# Tuning a nanobody against a bacterial Hpt domain

The target is a bacterial protein containing an Hpt (histidine phosphotransfer) domain, and the sequence used here may be only one domain of the full protein. The binder is a 117-residue nanobody. The structures below are models, and every effect on binding comes from computation rather than experiment.

Target sequence: MGTTLDEDITAREAQSTDRPVDLAHLARQTMGSRELEREVLHLFLRQTARVMPRFADPSADRVLLAHILLGSARGIGARQVAAAAERLEQVARVNPRAIERELDDLAEAIETTNSFIRTLVAA

Starting nanobody: EVQLVESGGGLVQPGGSLRLSCAASGGTSGFSTMGWFRQAPGKEREFVAAILLATGRTAYADSVKGRFTISADNSKNTAYLQMNSLKPEDTAVYYCAKAGGGDTPDWGQGTLVTVSS

Both chains are numbered sequentially, so nanobody positions do not follow an antibody numbering scheme.

The site is mostly helical. The target offers a hydrophobic patch made of L36, V40, L43, F44 and I76, with acidic E39 and small S72 alongside. Nearby, a polar stretch including H25, R28 and Q29 leads into a loop bearing M31.

In the starting nanobody, F31 of CDR1 rests on the hydrophobic patch, and its backbone hydrogen bonds to target Q29. L52, T55 and R57 of CDR2 gather around target E39, while A99 and D103 of CDR3 meet target Q29 and R28, respectively. Each step makes one or two mutations in the parent, meaning the best design up to that point. Mutations always refer to the nanobody.

## CDR1 and CDR2 across the helical face

Step 1 is T33L, in CDR1, and it is predicted to be harmful to binding. The threonine hydrogen bonds to the backbone of target Q29 and touches target M31. Leucine has no hydroxyl for that bond, but it lies against target T30, M31 and L36, and nanobody G102 picks up a backbone bond to Q29.

The trouble may lie nearby. Nanobody F31 loses its own bond to Q29 and shifts away from target L43 and F44 toward G75. Leucine seems to gain its contacts at a neighbor's expense, and the starting design remains the parent.

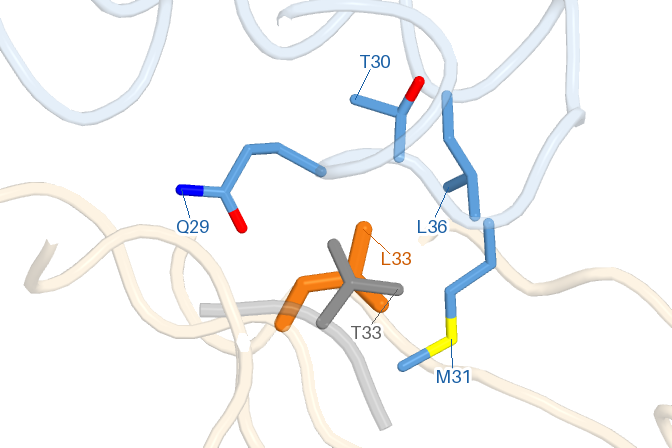
T33L beside target Q29, T30, M31 and L36, with the old side chain in gray, the new one in orange and target residues in blue. Only one of the repeated predictions is pictured each time, with dashes for its possible hydrogen bonds; the description keeps to bonds found in a majority of the models.

Step 2 is F31Y/L52R, spanning CDR1 and CDR2. Compared with the parent, this binder shows a large loss of predicted affinity. The nanobody adopts a different pose, in which Y31 has no lasting contact with the target. R52 leaves the leucine's place against target E39 and V40 and instead hydrogen bonds to the backbone of target M31. Both mutations bring polar groups to largely nonpolar contacts, so either could be responsible, and neither is kept.

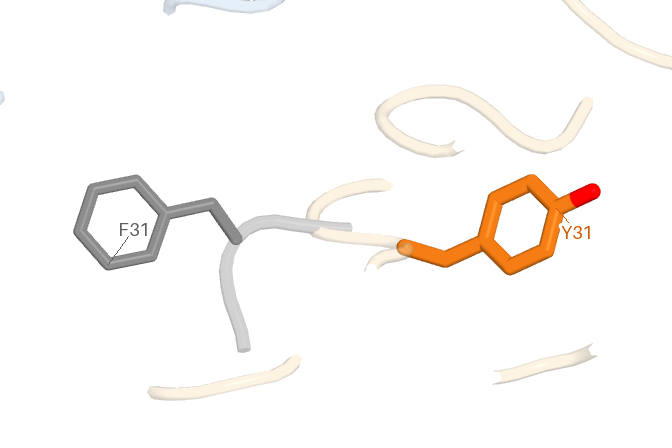
F31Y, with the old binder laid onto the new pose and no target residue close enough to be drawn.

Step 3 is L52I alone, and its predicted consequence is greatly weakened binding. Isoleucine still meets target E39 and V40 and adds L36, while nanobody F31 loses its backbone bond to target Q29. These small differences do not explain so large a drop. Isoleucine branches closer to the backbone than leucine, which may suit this spot poorly. L52 stays.

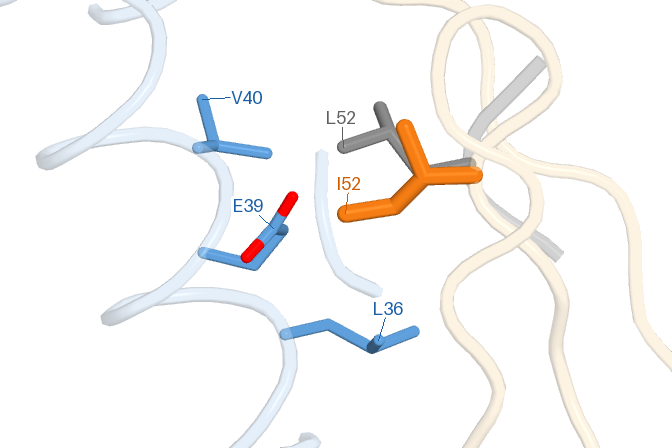
L52I with target L36, E39 and V40.

Step 4 is T33I/R57K, in CDR1 and CDR2, and the pair raises predicted affinity. I33 trades the threonine's hydrogen bond for contact with target T30, M31 and L36. K57 stays against target L36 and E39, though without the arginine's salt bridge. As in step 1, nanobody F31 loses its backbone bond to target Q29 and G102 gains one.

This time, however, F31 keeps its hold on target L43 and F44. Isoleucine is branched like threonine and may add nonpolar surface without displacing that ring. Because the lysine arrives with it, neither mutation can take sole credit. T33I/R57K becomes the parent.

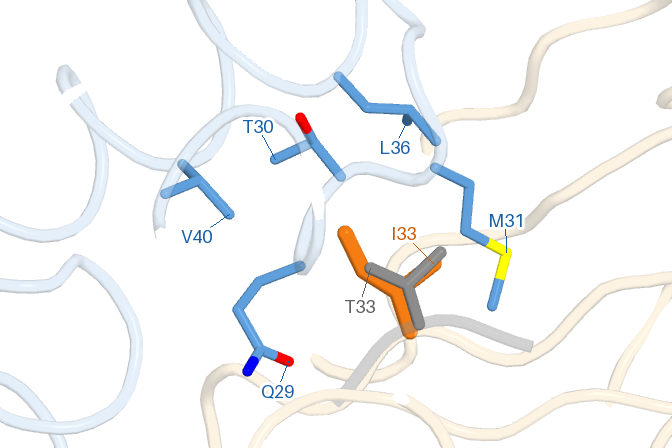
T33I with target Q29, T30, M31, L36 and V40.

## Around the target's M31 loop and hydrophobic patch

Step 5 is A50V/D103F, in CDR2 and CDR3, and in the model it looks like a big move backward. V50 presses against target M31 and L36, which alanine only grazes. The backbone bond at position 103 switches from target R28 to H25. Meanwhile, nanobody I33 loses M31 and L36, and T55 loses its hydrogen bond to target E39. Valine may be crowding isoleucine off the same surface, although the bulky phenylalanine could also shift the fit. The parent is unchanged.

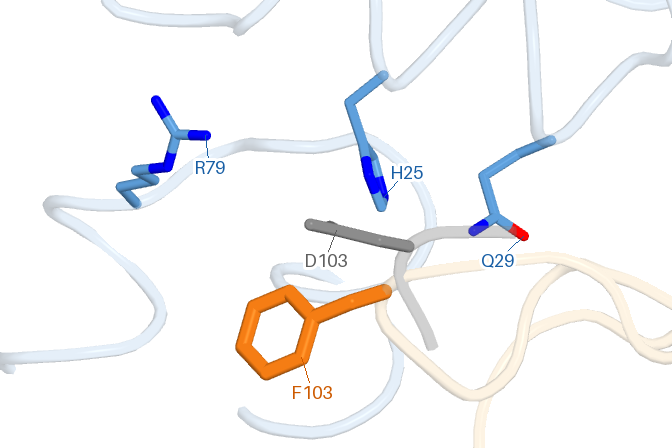
D103F with target H25, Q29 and R79.

Step 6 is M34F/A59K, in CDR1 and CDR2, and it is expected to be harmful. Position 34 only brushes target M31, whichever residue it holds. K59 reaches target S33 and gives up the alanine's contact with L36. Nanobody A50 moves closer to target M31, but F31 slides from target L43, F44 and S72 toward G75. That resembles step 1 and may account for the loss, though it is unclear which mutation causes it. Both are dropped.

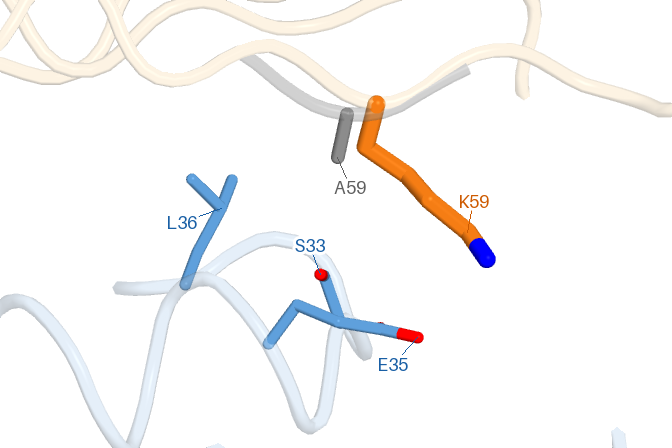
A59K with target S33, E35 and L36.

Step 7 is F31Y/T55Y, again in CDR1 and CDR2. Relative to the parent, this binder suffers a steep fall in computed affinity. Y31 leaves the hydrophobic patch and only skims target Q29. Y55 takes over part of the vacated surface, touching target L43, F44, Q47 and S72 and hydrogen bonding to the S72 backbone. The threonine's bond to target E39 is gone, as are the links from nanobody I33 to target L36 and from D103 to target R28.

Both designs containing Y31 lose the patch at that position. This suggests that the hydroxyl is unwelcome there, although tyrosine is never tested alone. The pair is discarded.

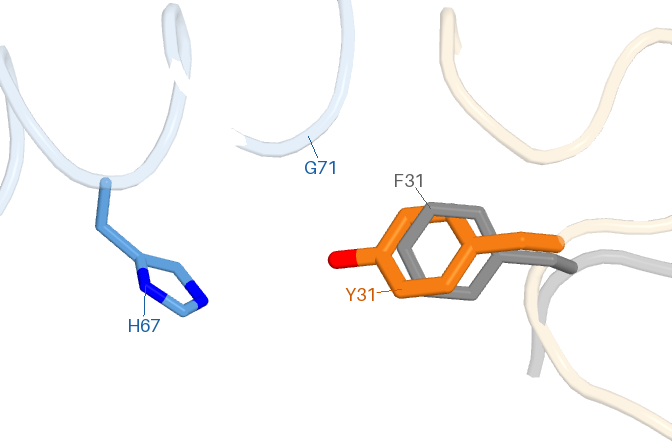
F31Y near target H67 and G71, with the old binder laid onto the new pose.

Step 8 is T58A/A99P, in CDR2 and CDR3, and the modelled result is weakened binding. Position 58 stays at the fringe of target E35 and L36. P99 keeps the contact with target Q29 and adds M31, but the backbone bonds from nanobody G102 to Q29 and from D103 to target R28 disappear. Proline restricts the backbone and may bend CDR3 away from those partners. The parent stands.

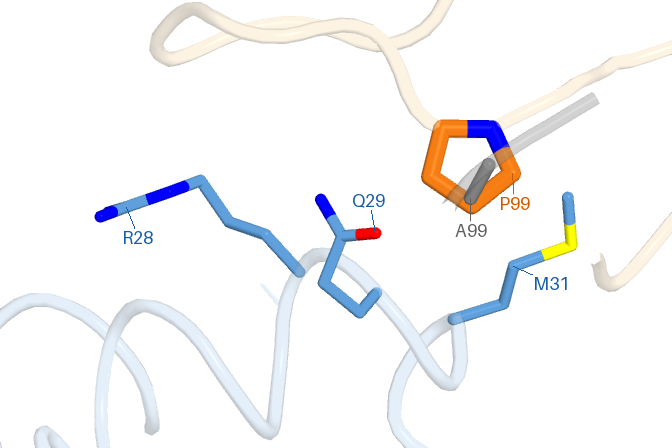
A99P with target R28, Q29 and M31.

Step 9 is G35L/A54V, in CDR1 and CDR2, and it sharply lowers predicted affinity. In the parent, G35 lies just within reach of target M31, and A54 just within reach of target L43. The mutant cannot be placed reliably on the target, so there are no new contacts to interpret. One or both positions may lack room for a larger side chain, and the small residues stay.

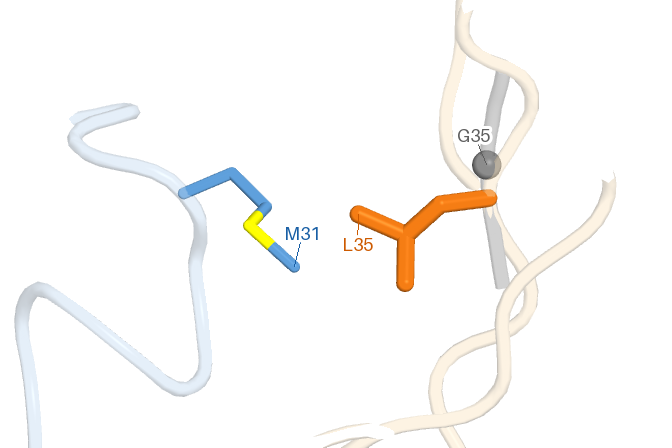
G35L with target M31.

Step 10 is T58A by itself, and in the model it looks like a wash. Threonine makes only glancing contact with target E35 and L36, and alanine retains a similar touch on L36. This CDR2 side chain seems to contribute little, which points to A99P as the likely source of the loss in step 8. With nothing gained, the parent keeps T58.

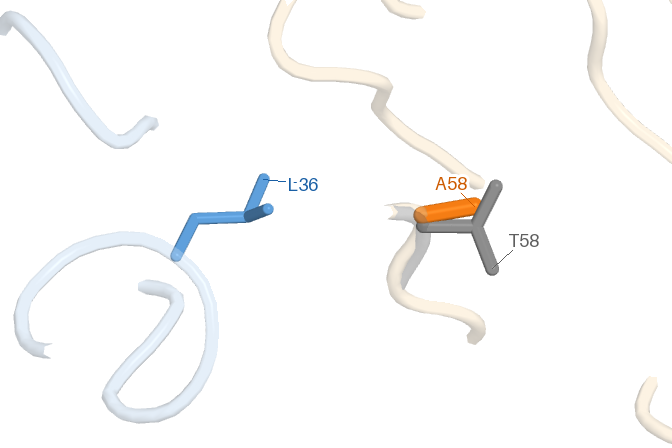
T58A with target L36.

## CDR3 and CDR1 on either side of the target's Q29

Step 11 is G100D, in CDR3, and it is predicted to be beneficial. Like the glycine, the aspartate hardly meets target Q29, and it forms no salt bridge. The changes are around it: nanobody F31, A99 and G101 all gain backbone hydrogen bonds to Q29, while G102 loses its bond.

Glycine is very flexible, so replacing it may favor a loop shape that presents the backbone to Q29. A mutation can thus help with almost no contact of its own. G100D joins T33I/R57K in the new parent.

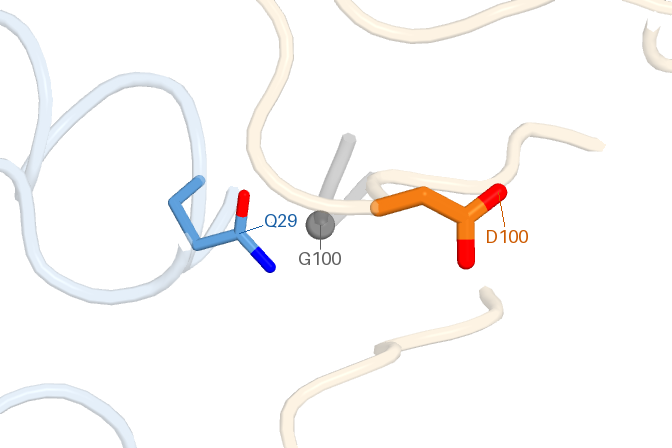
G100D with target Q29.

Step 12 is G30A/F31M, both in CDR1. Against the new parent, this binder shows essentially no change in predicted affinity. A30 lightly touches target Q47 and S72 as well as L43, which the glycine already skims. Nanobody M31 keeps the backbone bond to target Q29, covers V40, L43, F44, S72 and I76 as phenylalanine does, and adds G75. At least alongside A30, the patch appears to accept a flexible hydrophobic chain in place of a ring. The parent is retained.

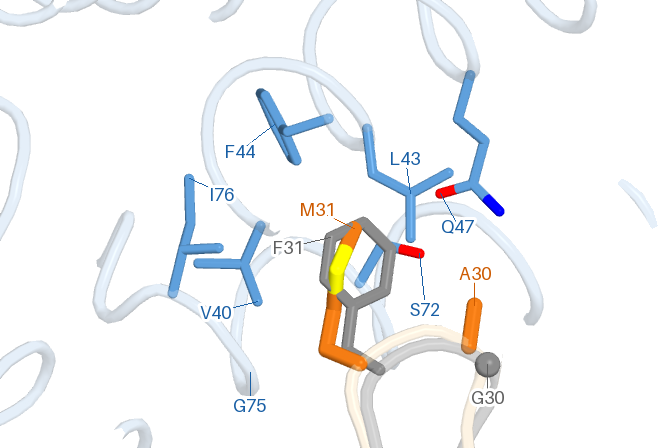
F31M and G30A with target V40, L43, F44, Q47, S72, G75 and I76.

Step 13 is S29N, in CDR1, and the expected consequence is preserved binding. Neither serine nor asparagine makes persistent contact with the target, so this exchange of small polar residues probably has little to act on. It is not carried forward.

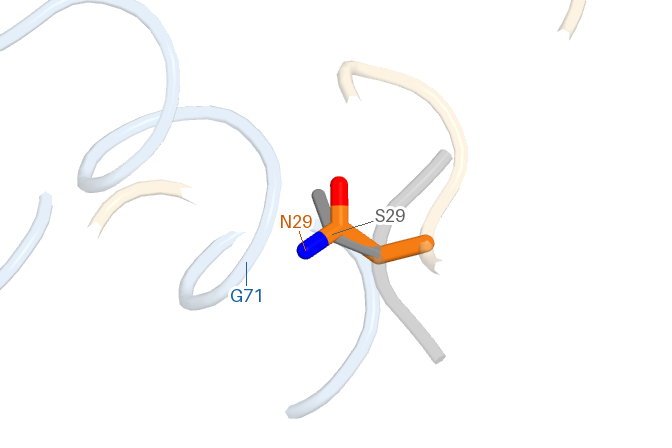
S29N near target G71.

Step 14 is T28S/D103P, in CDR1 and CDR3, and it leaves computed affinity about where it is. Nanobody position 28 stays clear of the target in both forms. P103 retains the backbone hydrogen bond to target R28, which proline can still accept through its carbonyl. The aspartate's charge therefore seems dispensable, but the parent does not change.

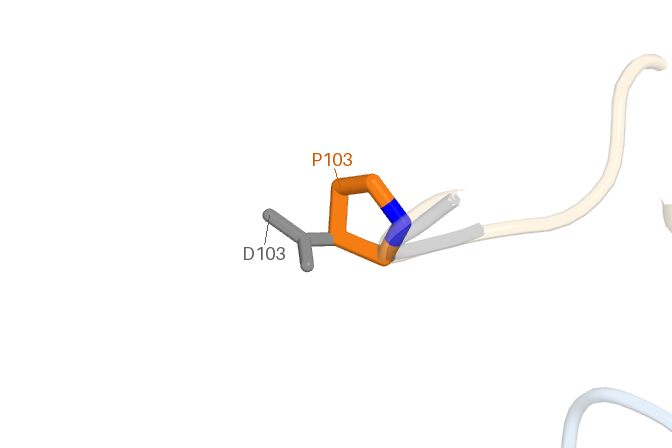
D103P, with no target residue close enough to be drawn.

Step 15 is I33S/D103Q, also in CDR1 and CDR3, and by prediction it looks like a major setback. Nanobody S33 hydrogen bonds to the backbone of target Q29, as the original threonine does, and still touches target M31, which nanobody A50 now also meets. However, the isoleucine's contacts with target T30 and L36 are lost. Q103 keeps the backbone bond to target R28, so the missing nonpolar bulk at position 33 is the likelier cause, though it is not isolated. Neither mutation is adopted.

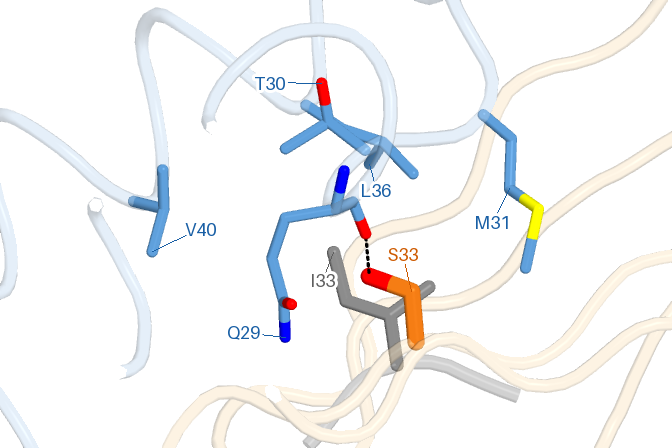
I33S with target Q29, T30, M31, L36 and V40.

Step 16 is G101D/D103W, both in CDR3, and it is predicted to be very harmful. D101 gives up the glycine's backbone bond to target Q29 and lies against target G71 and R74. W103 loses the bond to target R28 and rests on H25 and R79. Nanobody D100 gains a backbone bond to Q29, apparently too little to compensate. The larger side chains may pull the loop into a less favorable position, and the pair is rejected.

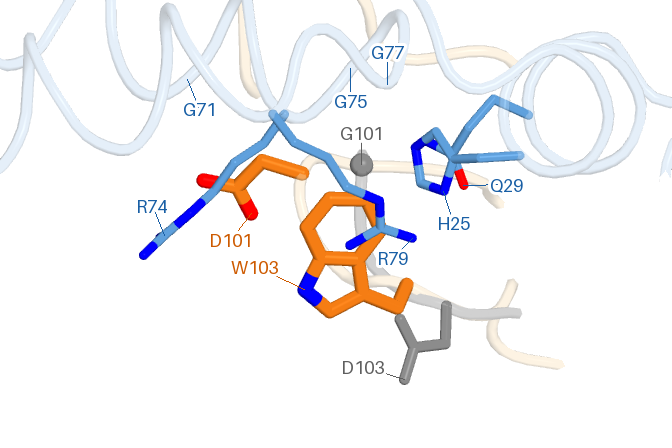
G101D and D103W with target H25, Q29, G71, R74, G75, G77 and R79.

## The assembled interface

The best design is T33I/R57K/G100D. It is predicted to bind far better than the starting nanobody, and its interface is modelled with confidence.

Final nanobody: EVQLVESGGGLVQPGGSLRLSCAASGGTSGFSIMGWFRQAPGKEREFVAAILLATGKTAYADSVKGRFTISADNSKNTAYLQMNSLKPEDTAVYYCAKADGGDTPDWGQGTLVTVSS

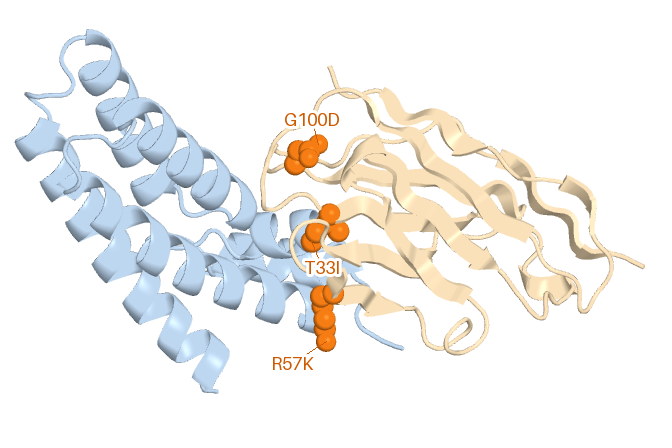
The whole final complex, with the target in pale blue, the binder in pale orange and the side chains that differ from the start as orange spheres.

The predictions favor a sizeable hydrophobic side chain at nanobody position 31, seated on target V40, L43, F44, S72 and I76. Phenylalanine serves, as does methionine together with A30. At position 33 they favor isoleucine, introduced with K57, against target T30, M31 and L36. Framework residues F37 and F47 provide further cover for target M31.

In CDR2, the favored arrangement has leucine at 52 against target E39 and V40, the T55 hydroxyl bonded to E39, and K57 and a small A59 beside target L36. CDR3 works mainly through its backbone: A99 and G101 bond to target Q29, apparently helped by D100, and position 103 bonds to target R28. Nanobody positions 28, 29 and 58 tolerate the modest changes tried.

The predictions argue against leucine at 33, isoleucine at 52 and probably proline at 99. With less certainty, since these appear only in pairs, they also disfavor tyrosine at 31, serine at 33, aromatic residues at 103, and added bulk or charge at 34, 35, 50, 52, 54, 55, 59 and 101. Overall, they favor nonpolar side chains that fit without displacing their neighbors, together with a CDR3 backbone that stays within reach of target R28 and Q29.